Refining a minibinder against YjbR

The surface that the binder covered on YjbR, a protein from Actinomycetes, ran from a group of strands, across neighboring loops and onto helices. It mixed exposed aromatic and aliphatic side chains with charged ones.

Target sequence: MAVIEDVRALGSQLERSYPVYVRGRLKFRVKQIVYVAFSLDEAVMGFAFPKQERGALVAGEPEKFRLPSDSDMRFNWVHAELAALDPTEARELVVDAWRMVVPQKVSRAYDLTHPGGPG

Starting binder, 91 residues: DDEEYDENDIALTFDAFEMYSYFDGLDDEAQMQHLLDMFAALDDDEEEYQRAQQMTADDLMEVLFQAQQQRQQQVRNRYHNYLRRLRRRQQ

The predicted pose of the binder on its target:
């Protein structure tokens, strides 16, 4: 069972990433690009994920993943229920979302120093 | 509350059609600034950024679309077997 505290540190530890609060909601950004955002009650993690693949994710594991709101369906974005994830799974989702918003040399440098993943 | 983005957030989409739809209500300067912020996130070369500033928004959108396609493929590669298993369960 994951909670926001299992991933909060990644928002500042991943290179170029910084956390922000907007109207009480925590978000992780690189420059102005939001790649992770949490619901106000901190139960739901939105994260960047290829929209061509999210249908398989949601249909295959509907207890973990849900489509975003109708207004966000146009984005590479999906929701996860944090309580349905384990902490390692939640961290891997955050790092993979971050890979989509940084130069490849930055994400490759991370892989060289984290061959087993984020933990 | 369905709004995950405010006006200062840049949503992660590099589909050219969706970028046009997303920016349709913004003026040209705001659109160009959003595209340059996306470019700066994906490329840290100052000379490349200066070249991006001279591009049209349409050309910059195409560059960003190509860069995002590469990143989406890397995510697909990392989850290849998992995603294929999930697809089989849907059938």
């Amino acid at each position: 069972m994951a909670v926001i505290e299992d991933v909060r540190a990644l928002g500042s530890q991943l290179e170029r990433s910084y956390p922000v609060y907007v109207r009480g909601r925590l978000k992780f950004r690189v420059k102005q690009i939001v790649y992770v955002a949490f619901s106000l009650d901190e139960a739901v993690m939105g994260f960047a994920f290829p929209k061509q693949e999210r249908g398989a994710l949601v249909a295959g594991e509907p207890e973990k993943f849900r489509l975003p709101s109708d207004s966000d369906m146009r984005f590479n974005w999906v929701h996860a229920e944090l309580a349905a994830l384990d902490p390692t799974e939640a961290r891997e989702l955050v790092v993979d979302a971050w890979r989509m918003v940084v130069p490849q040399k930055v994400s490759r440098a991370y892989d060289l120093t984290h061959p087993g993943g984020p933990g | 509350d369905d709004e995950e983005y405010d006006e200062n957030d840049i949503a992660l989409t590099f589909d050219a059609f969706e970028m046009y739809s997303y920016f349709d209500g913004l003026d040209d300067e705001a659109q160009m600034q959003h595209l340059l912020d996306m470019f700066a996130a994906l490329d840290d070369d100052e000379e490349e950024y200066q070249r991006a500033q001279q591009m049209t928004a349409d050309d910059l959108m195409e560059v960003l679309f190509q860069a995002q396609q590469q990143r989406q493929q890397q995510v697909r590669n990392r989850y290849h077997n998992y995603l294929r298993r999930l697809r089989r369960r849907q059938q």

None of these binders was made or assayed, so every structure and every effect on binding is a prediction.

Round 1 made the binder edits Tyr5Ile and Arg89Gln. Tyr5, in the N-terminal loop, lay against the target's Val34, Asp72, Phe75 and Trp77, while Arg89, in helix 4, had no lasting contact. Predicted affinity was about the same, and neither edit was kept. Ile5 retained the hydrophobic partners, suggesting that a branched aliphatic side chain could substitute for the ring. Gln89 stayed free of the target.

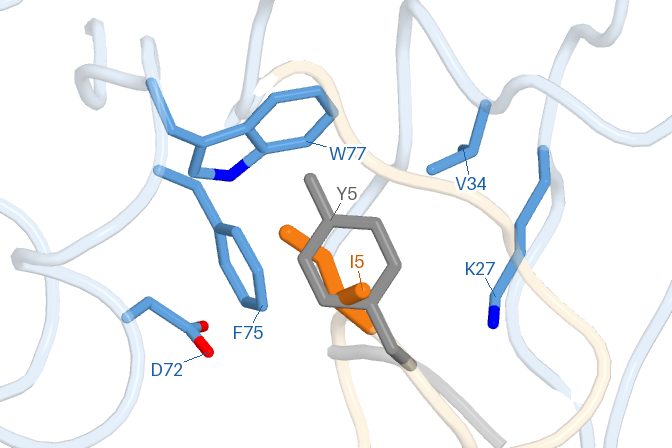
Tyr5Ile near the target's Val34, Phe75 and Trp77, with the old side chain gray, the new one orange and target residues blue. Throughout, dashed lines are the polar contacts of just the one model drawn; a bond that most other predictions lack is treated as absent in the text.

Round 2 combined Tyr22Val, Arg71Tyr and Leu86Met. In helix 1, Tyr22 rested on the target's Phe75. In helix 4, Arg71 lay against the target's Met100 and hydrogen-bonded to the Val102 backbone, and Leu86 grazed Glu61. The set was predicted to diminish binding sharply and was dropped. No reliable binding arrangement emerged. Tyrosine may have been a poor replacement for arginine's flexible hydrogen-bond donor, but the other edits could also have been responsible.

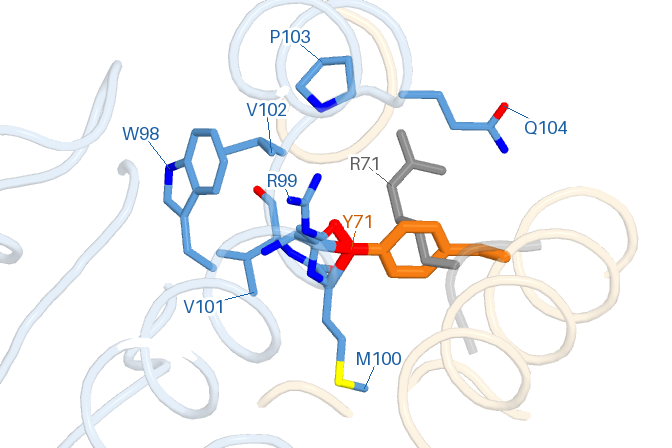
Arg71Tyr beside the target's Met100 and Val102.

Round 3 introduced Asp1Ser and Glu3Phe in the N-terminal loop. Asp1 had no stable partner, and Glu3 made a backbone hydrogen bond to the target's Arg25. Predicted affinity was higher, and this became the best design so far. Phe3 settled against the target's Val34, Asp72, Phe75 and Trp77, Tyr5's former site. Ser1 hydrogen-bonded to the target's Arg25 and Asp72, and the binder's Asp2 took over a salt bridge to Arg25 from Glu4. Covering the greasy patch with a ring and shedding negative charge near Asp72 may both have helped.

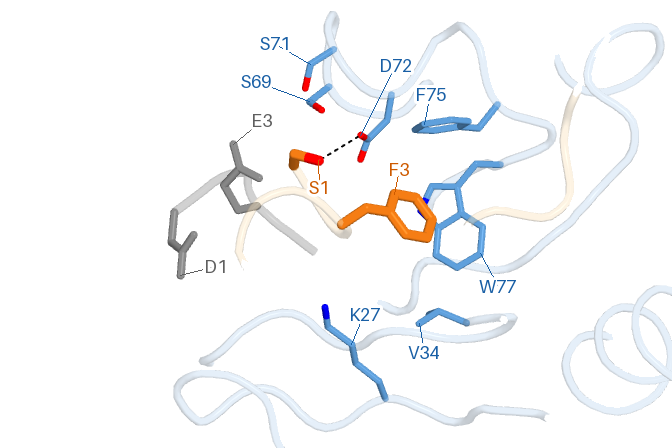
Glu3Phe and Asp1Ser near the target's Val34, Asp72, Phe75 and Trp77, with the old binder laid onto the new pose.

Round 4 tried Ile10Phe, Glu18Gln and Tyr79Phe. The loop residue Ile10 paired its backbone with the target's Gln32 and Val34 and touched Ile33. Glu18, in helix 1, formed a salt bridge with the target's Lys51. Tyr79, in helix 4, lay against the target's Phe49 and Leu93 and hydrogen-bonded to Asp96. The combination was predicted to be very harmful and was discarded. The complex could not be modelled with confidence; the lost charge, the lost hydroxyl or the added bulk could each have contributed.

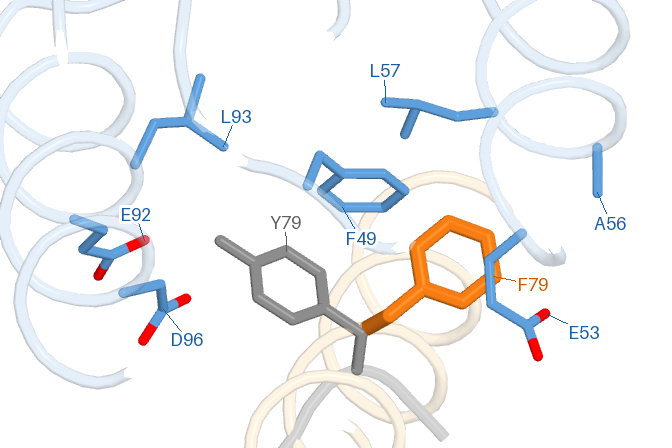
Tyr79Phe near the target's Phe49, Leu93 and Asp96.

Round 5 paired Asn8Gln with Arg71Glu. The loop residue Asn8 only brushed the target's Gln32, while Arg71 still engaged Met100 and Val102. Predicted affinity was far lower, so both were rejected. The binder's placement was again uncertain. Charge reversal at position 71 was the likelier cause, since glutamate cannot donate a hydrogen bond to a backbone carbonyl.

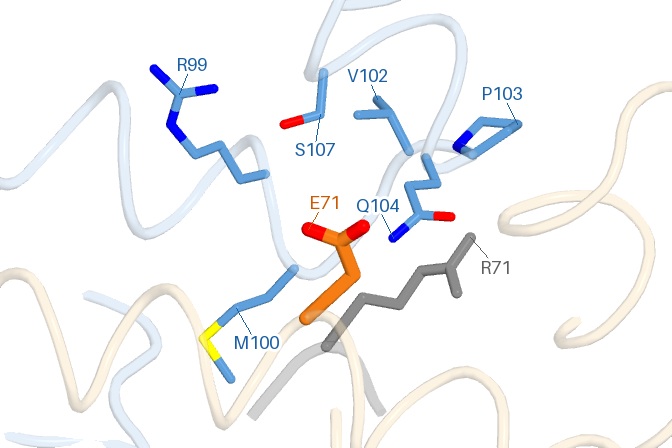
Arg71Glu beside the target's Arg99, Met100 and Val102.

Round 6 made the loop edits Tyr5Phe and Ala11Gln. Tyr5 now rested on the target's Arg23, and Ala11 on Phe75. The pair was predicted to diminish binding and was set aside. Gln11 stayed on the target's Phe75, while Phe5 moved onto Val34 and Trp77. The binder's Ser1 lost its hydrogen bonds and Asp2 its salt bridge, perhaps because Phe5 competed for Phe3's patch and shifted the terminus.

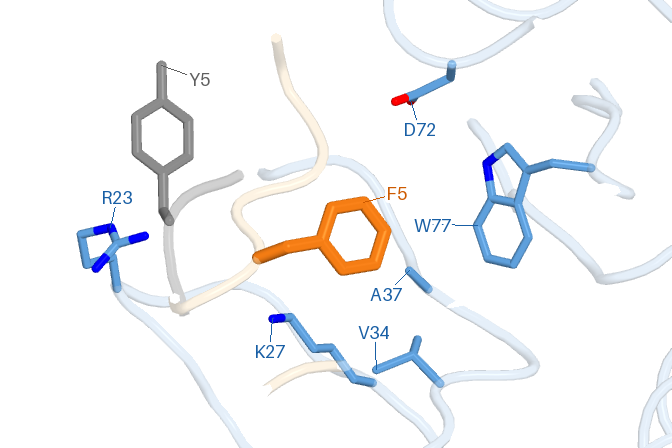
Tyr5Phe near the target's Arg23, Val34 and Trp77.

Round 7 brought Asp9Glu, Met38Val and Arg85Tyr. The loop residue Asp9 formed salt bridges with the target's Lys27 and Arg29 and touched Val34. Met38, in helix 2, rested on the target's Ile33, and Arg85, in helix 4, had no regular partner. Together they were predicted to boost binding, and all were carried forward. Glu9 kept the salt bridges and also lay along the target's Lys27, Val38 stayed on Ile33, and Tyr85 remained unengaged. Glutamate's extra reach may have suited the basic strand, though no edit was tested alone.

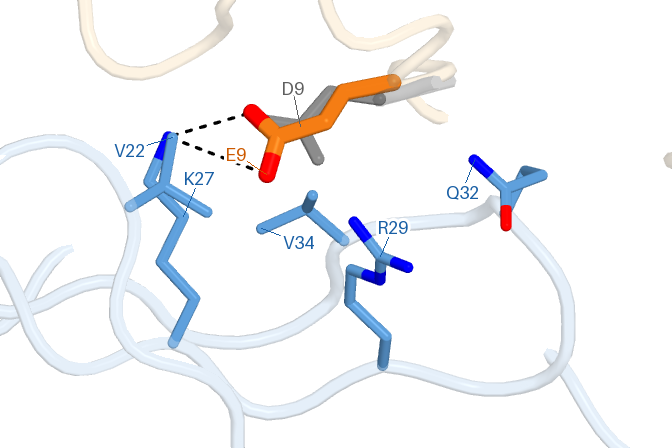
Asp9Glu near the target's Lys27, Arg29 and Val34.

Round 8 tested Phe14Ala, Gln70Glu and Arg87Trp. The loop residue Phe14 skimmed the target's Asn76. In helix 4, Gln70 hydrogen-bonded to the target's Gln104, and Arg87 formed a salt bridge with Glu53. The set was predicted to be harmless but no help, and was not adopted. Ala14 touched the target's Lys51 and paired backbones with Arg74, while Glu70 and Trp87 largely let go. Gains and losses may have cancelled.

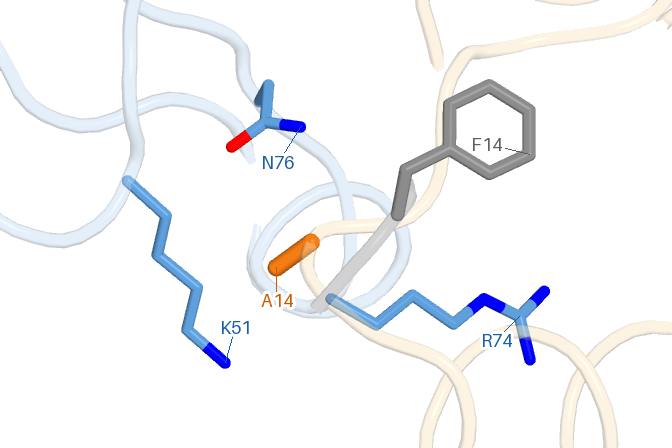
Phe14Ala near the target's Lys51, Arg74 and Asn76, with the old binder laid onto the new pose.

Round 9 joined Asp2Pro with Tyr5Phe. Asp2 formed a salt bridge with the target's Arg25 and hydrogen bonds with Lys27, Asp72, Trp77 and His79; Tyr5 by now only grazed Arg74 and Phe75. Predicted affinity was lower, and the best design so far stood. Pro2 and Phe5 both touched the target's Phe75, while the binder's Phe3 left Val34. Proline, lacking both a charge and a backbone NH, probably could not sustain the polar network.

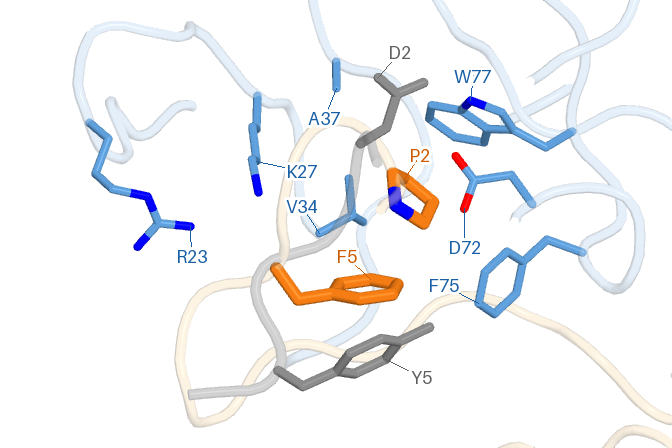
Asp2Pro and Tyr5Phe near the target's Lys27, Phe75 and Trp77.

Round 10 applied Tyr5Phe and Ala11Gln to the current best design, where both old residues lay near the target's Phe75. The pair was predicted to be harmful and was not kept. Phe5 and Gln11 both reached the target's Trp77, while the binder's Ser1 and Asp2 lost their bonds to Arg25. As in round 6, new packing apparently came at the expense of the terminus.

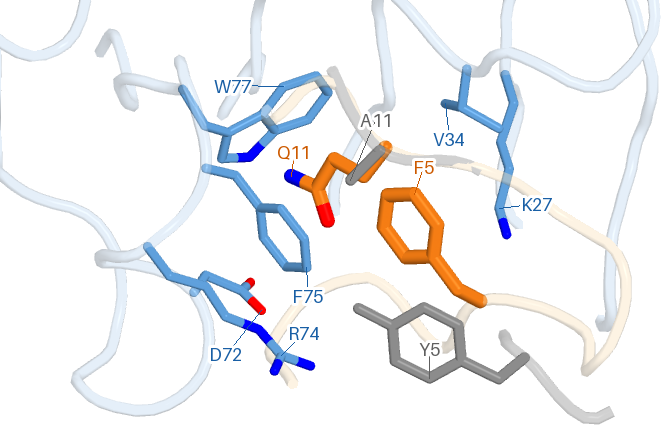
Ala11Gln and Tyr5Phe near the target's Val34, Phe75 and Trp77.

Round 11 tried Asp37Thr in helix 2 and Gln74Glu in helix 4. Asp37 lightly touched the target's Lys31 and Gln32, and Gln74 hydrogen-bonded to Gln104. Predicted binding was essentially unchanged, so the edits were left behind. Thr37 rested on the target's Gln32, and Glu74 preserved the hydrogen bond, presumably because glutamate can also accept one.

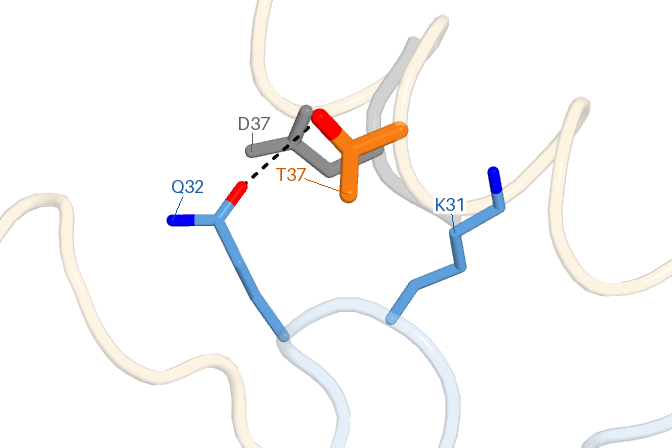
Asp37Thr beside the target's Lys31 and Gln32.

Round 12 made Arg71Ala and Tyr79Arg. Arg71 held the target's Met100 and Val102, and Tyr79 contacted Phe49, Leu93 and Asp96. Predicted affinity was much lower, and both were dropped. Ala71 hardly reached the target's Met100 and lost the hydrogen bond. Arg79 stayed on the target's Phe49 and formed a salt bridge with Asp96, but left Leu93. The new charge pair apparently could not offset the losses.

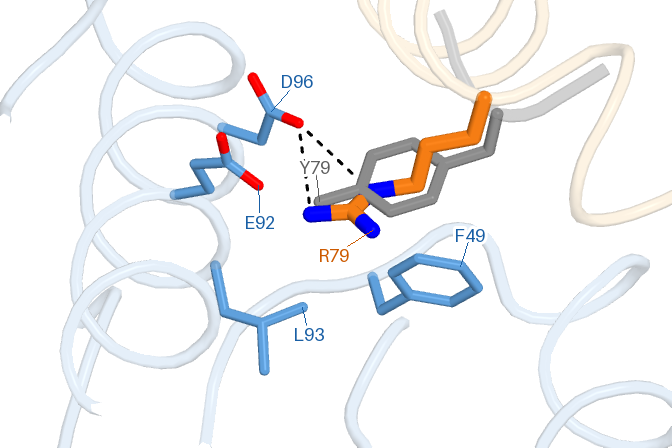
Tyr79Arg near the target's Phe49, Leu93 and Asp96.

Round 13 combined Ser1Asp, Asp2Glu and Ala11Gln. Ser1 bonded to the target's Arg25 and Asp72, Asp2 held its polar network, and Ala11 touched Phe75. These edits were predicted to diminish binding and were rejected. Gln11 added contact with the target's Trp77, but Asp1 came loose and Glu2 only brushed Arg25. The binder's Phe3 slid toward the target's Ala37, Phe38 and Ser39. Extra charge and length may have unseated the terminus.

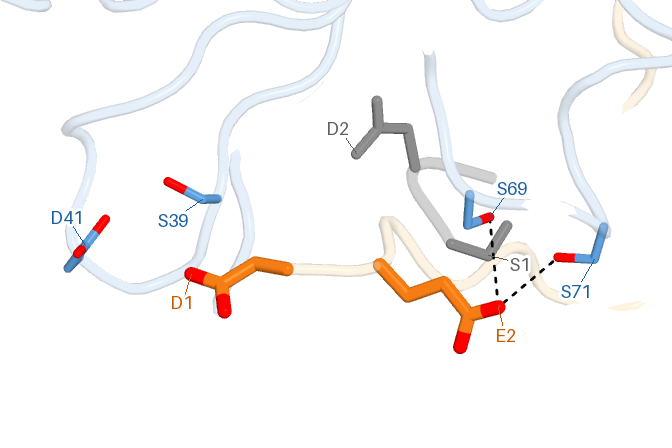
Asp2Glu and Ser1Asp near the target's Ser39, Ser69 and Ser71, with the old binder laid onto the new pose.

Round 14 placed Leu86Tyr and Arg87Phe in helix 4. Leu86 nestled against the target's Leu57, Gly60 and Glu61, while Arg87 touched Ala56 and paired with Glu53. The change was predicted to be strongly harmful and was discarded. Neither ring found a stable contact, and the binder's Arg89 and Gln90 lost contacts too. Since Arg87 had been replaced in round 8 without net harm, crowding at position 86 was a plausible cause.

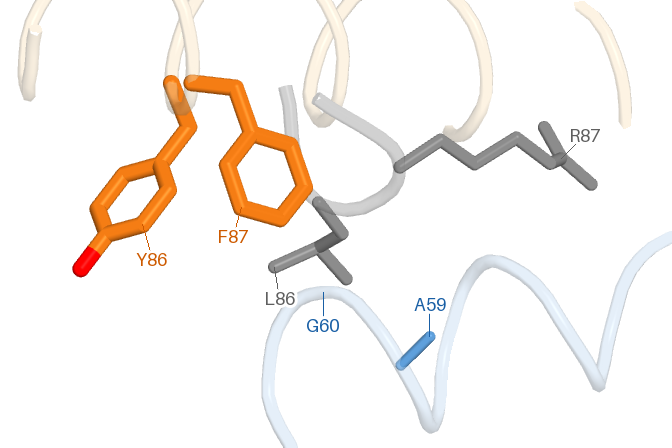
Leu86Tyr and Arg87Phe near the target's Ala59 and Gly60, with the old binder laid onto the new pose.

Round 15 introduced the loop edits Phe3Val and Glu7Asn. Phe3 covered the target's Val34, Phe75 and Trp77, and Glu7 formed a salt bridge with Arg23. Predicted affinity was lower, so neither was retained. Val3 moved to the target's Phe38, Ser39, Val44 and His79, Asn7 lost its partner, and the binder's Ser1 lost its hydrogen bonds. Valine may have been too small to hold the ring's place.

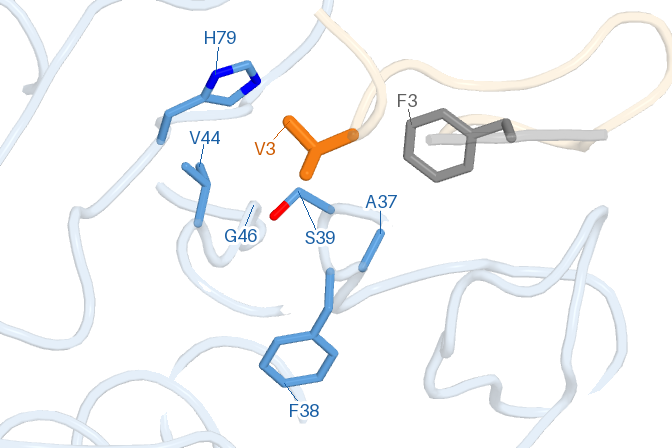
Phe3Val near the target's Phe38, Ser39, Val44 and His79, with the old binder laid onto the new pose.

Round 16 made Thr13Pro and Ala40Ser. The loop residue Thr13 rested on the target's Phe75, and Ala40, in helix 2, made a backbone hydrogen bond to Arg16. The pair was predicted to be helpful and was kept. Pro13 only skimmed the target's Phe75 and Asn76, Ser40 grazed Lys31, and the binder's Phe14 settled onto Asn76. The contacts did not explain the gain, though proline may have stiffened the loop.

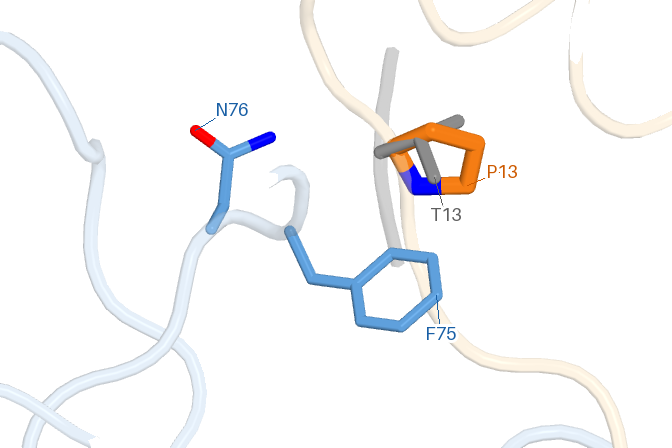
Thr13Pro beside the target's Phe75 and Asn76.

That design was the best overall, with predicted affinity far higher than at the start and a confidently modelled interface. It carried Asp1Ser, Glu3Phe, Asp9Glu, Thr13Pro, Met38Val, Ala40Ser and Arg85Tyr.

Final binder: SDFEYDENEIALPFDAFEMYSYFDGLDDEAQMQHLLDVFSALDDDEEEYQRAQQMTADDLMEVLFQAQQQRQQQVRNRYHNYLRYLRRRQQ

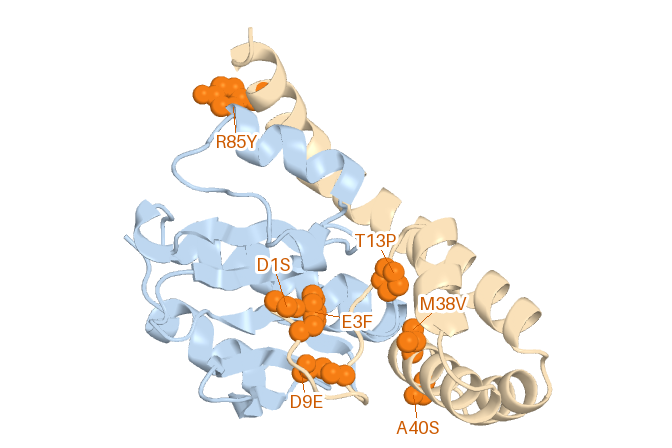
The whole final complex, with the target pale blue, the binder pale orange and side chains that differ from the start as orange spheres.

Against this target, the predictions favored an N-terminal loop with an aromatic ring at binder position 3, covering the target's Val34, Phe75 and Trp77. Neutral Ser1 and short, acidic Asp2 tied the terminus to the target's Arg25, and an acid at position 9 matched Lys27 and Arg29. The binder's Ile10 and Leu12 supplied backbone pairing and aliphatic contact with the target's Ile33.

Along helix 4, the predictions favored Arg71 against the target's Met100 and Val102, aliphatic Val75 on Phe49, Tyr79 offering a ring to Leu93 and a hydroxyl to Asp96, and leucine at position 86. Every design that replaced binder residue 71, 79 or 86 had far lower predicted affinity, although each carried other edits too. The predictions argued against such replacements, and against loop edits, including the Tyr5Phe and Ala11Gln pair, that gained packing while pulling the terminus from its polar partners.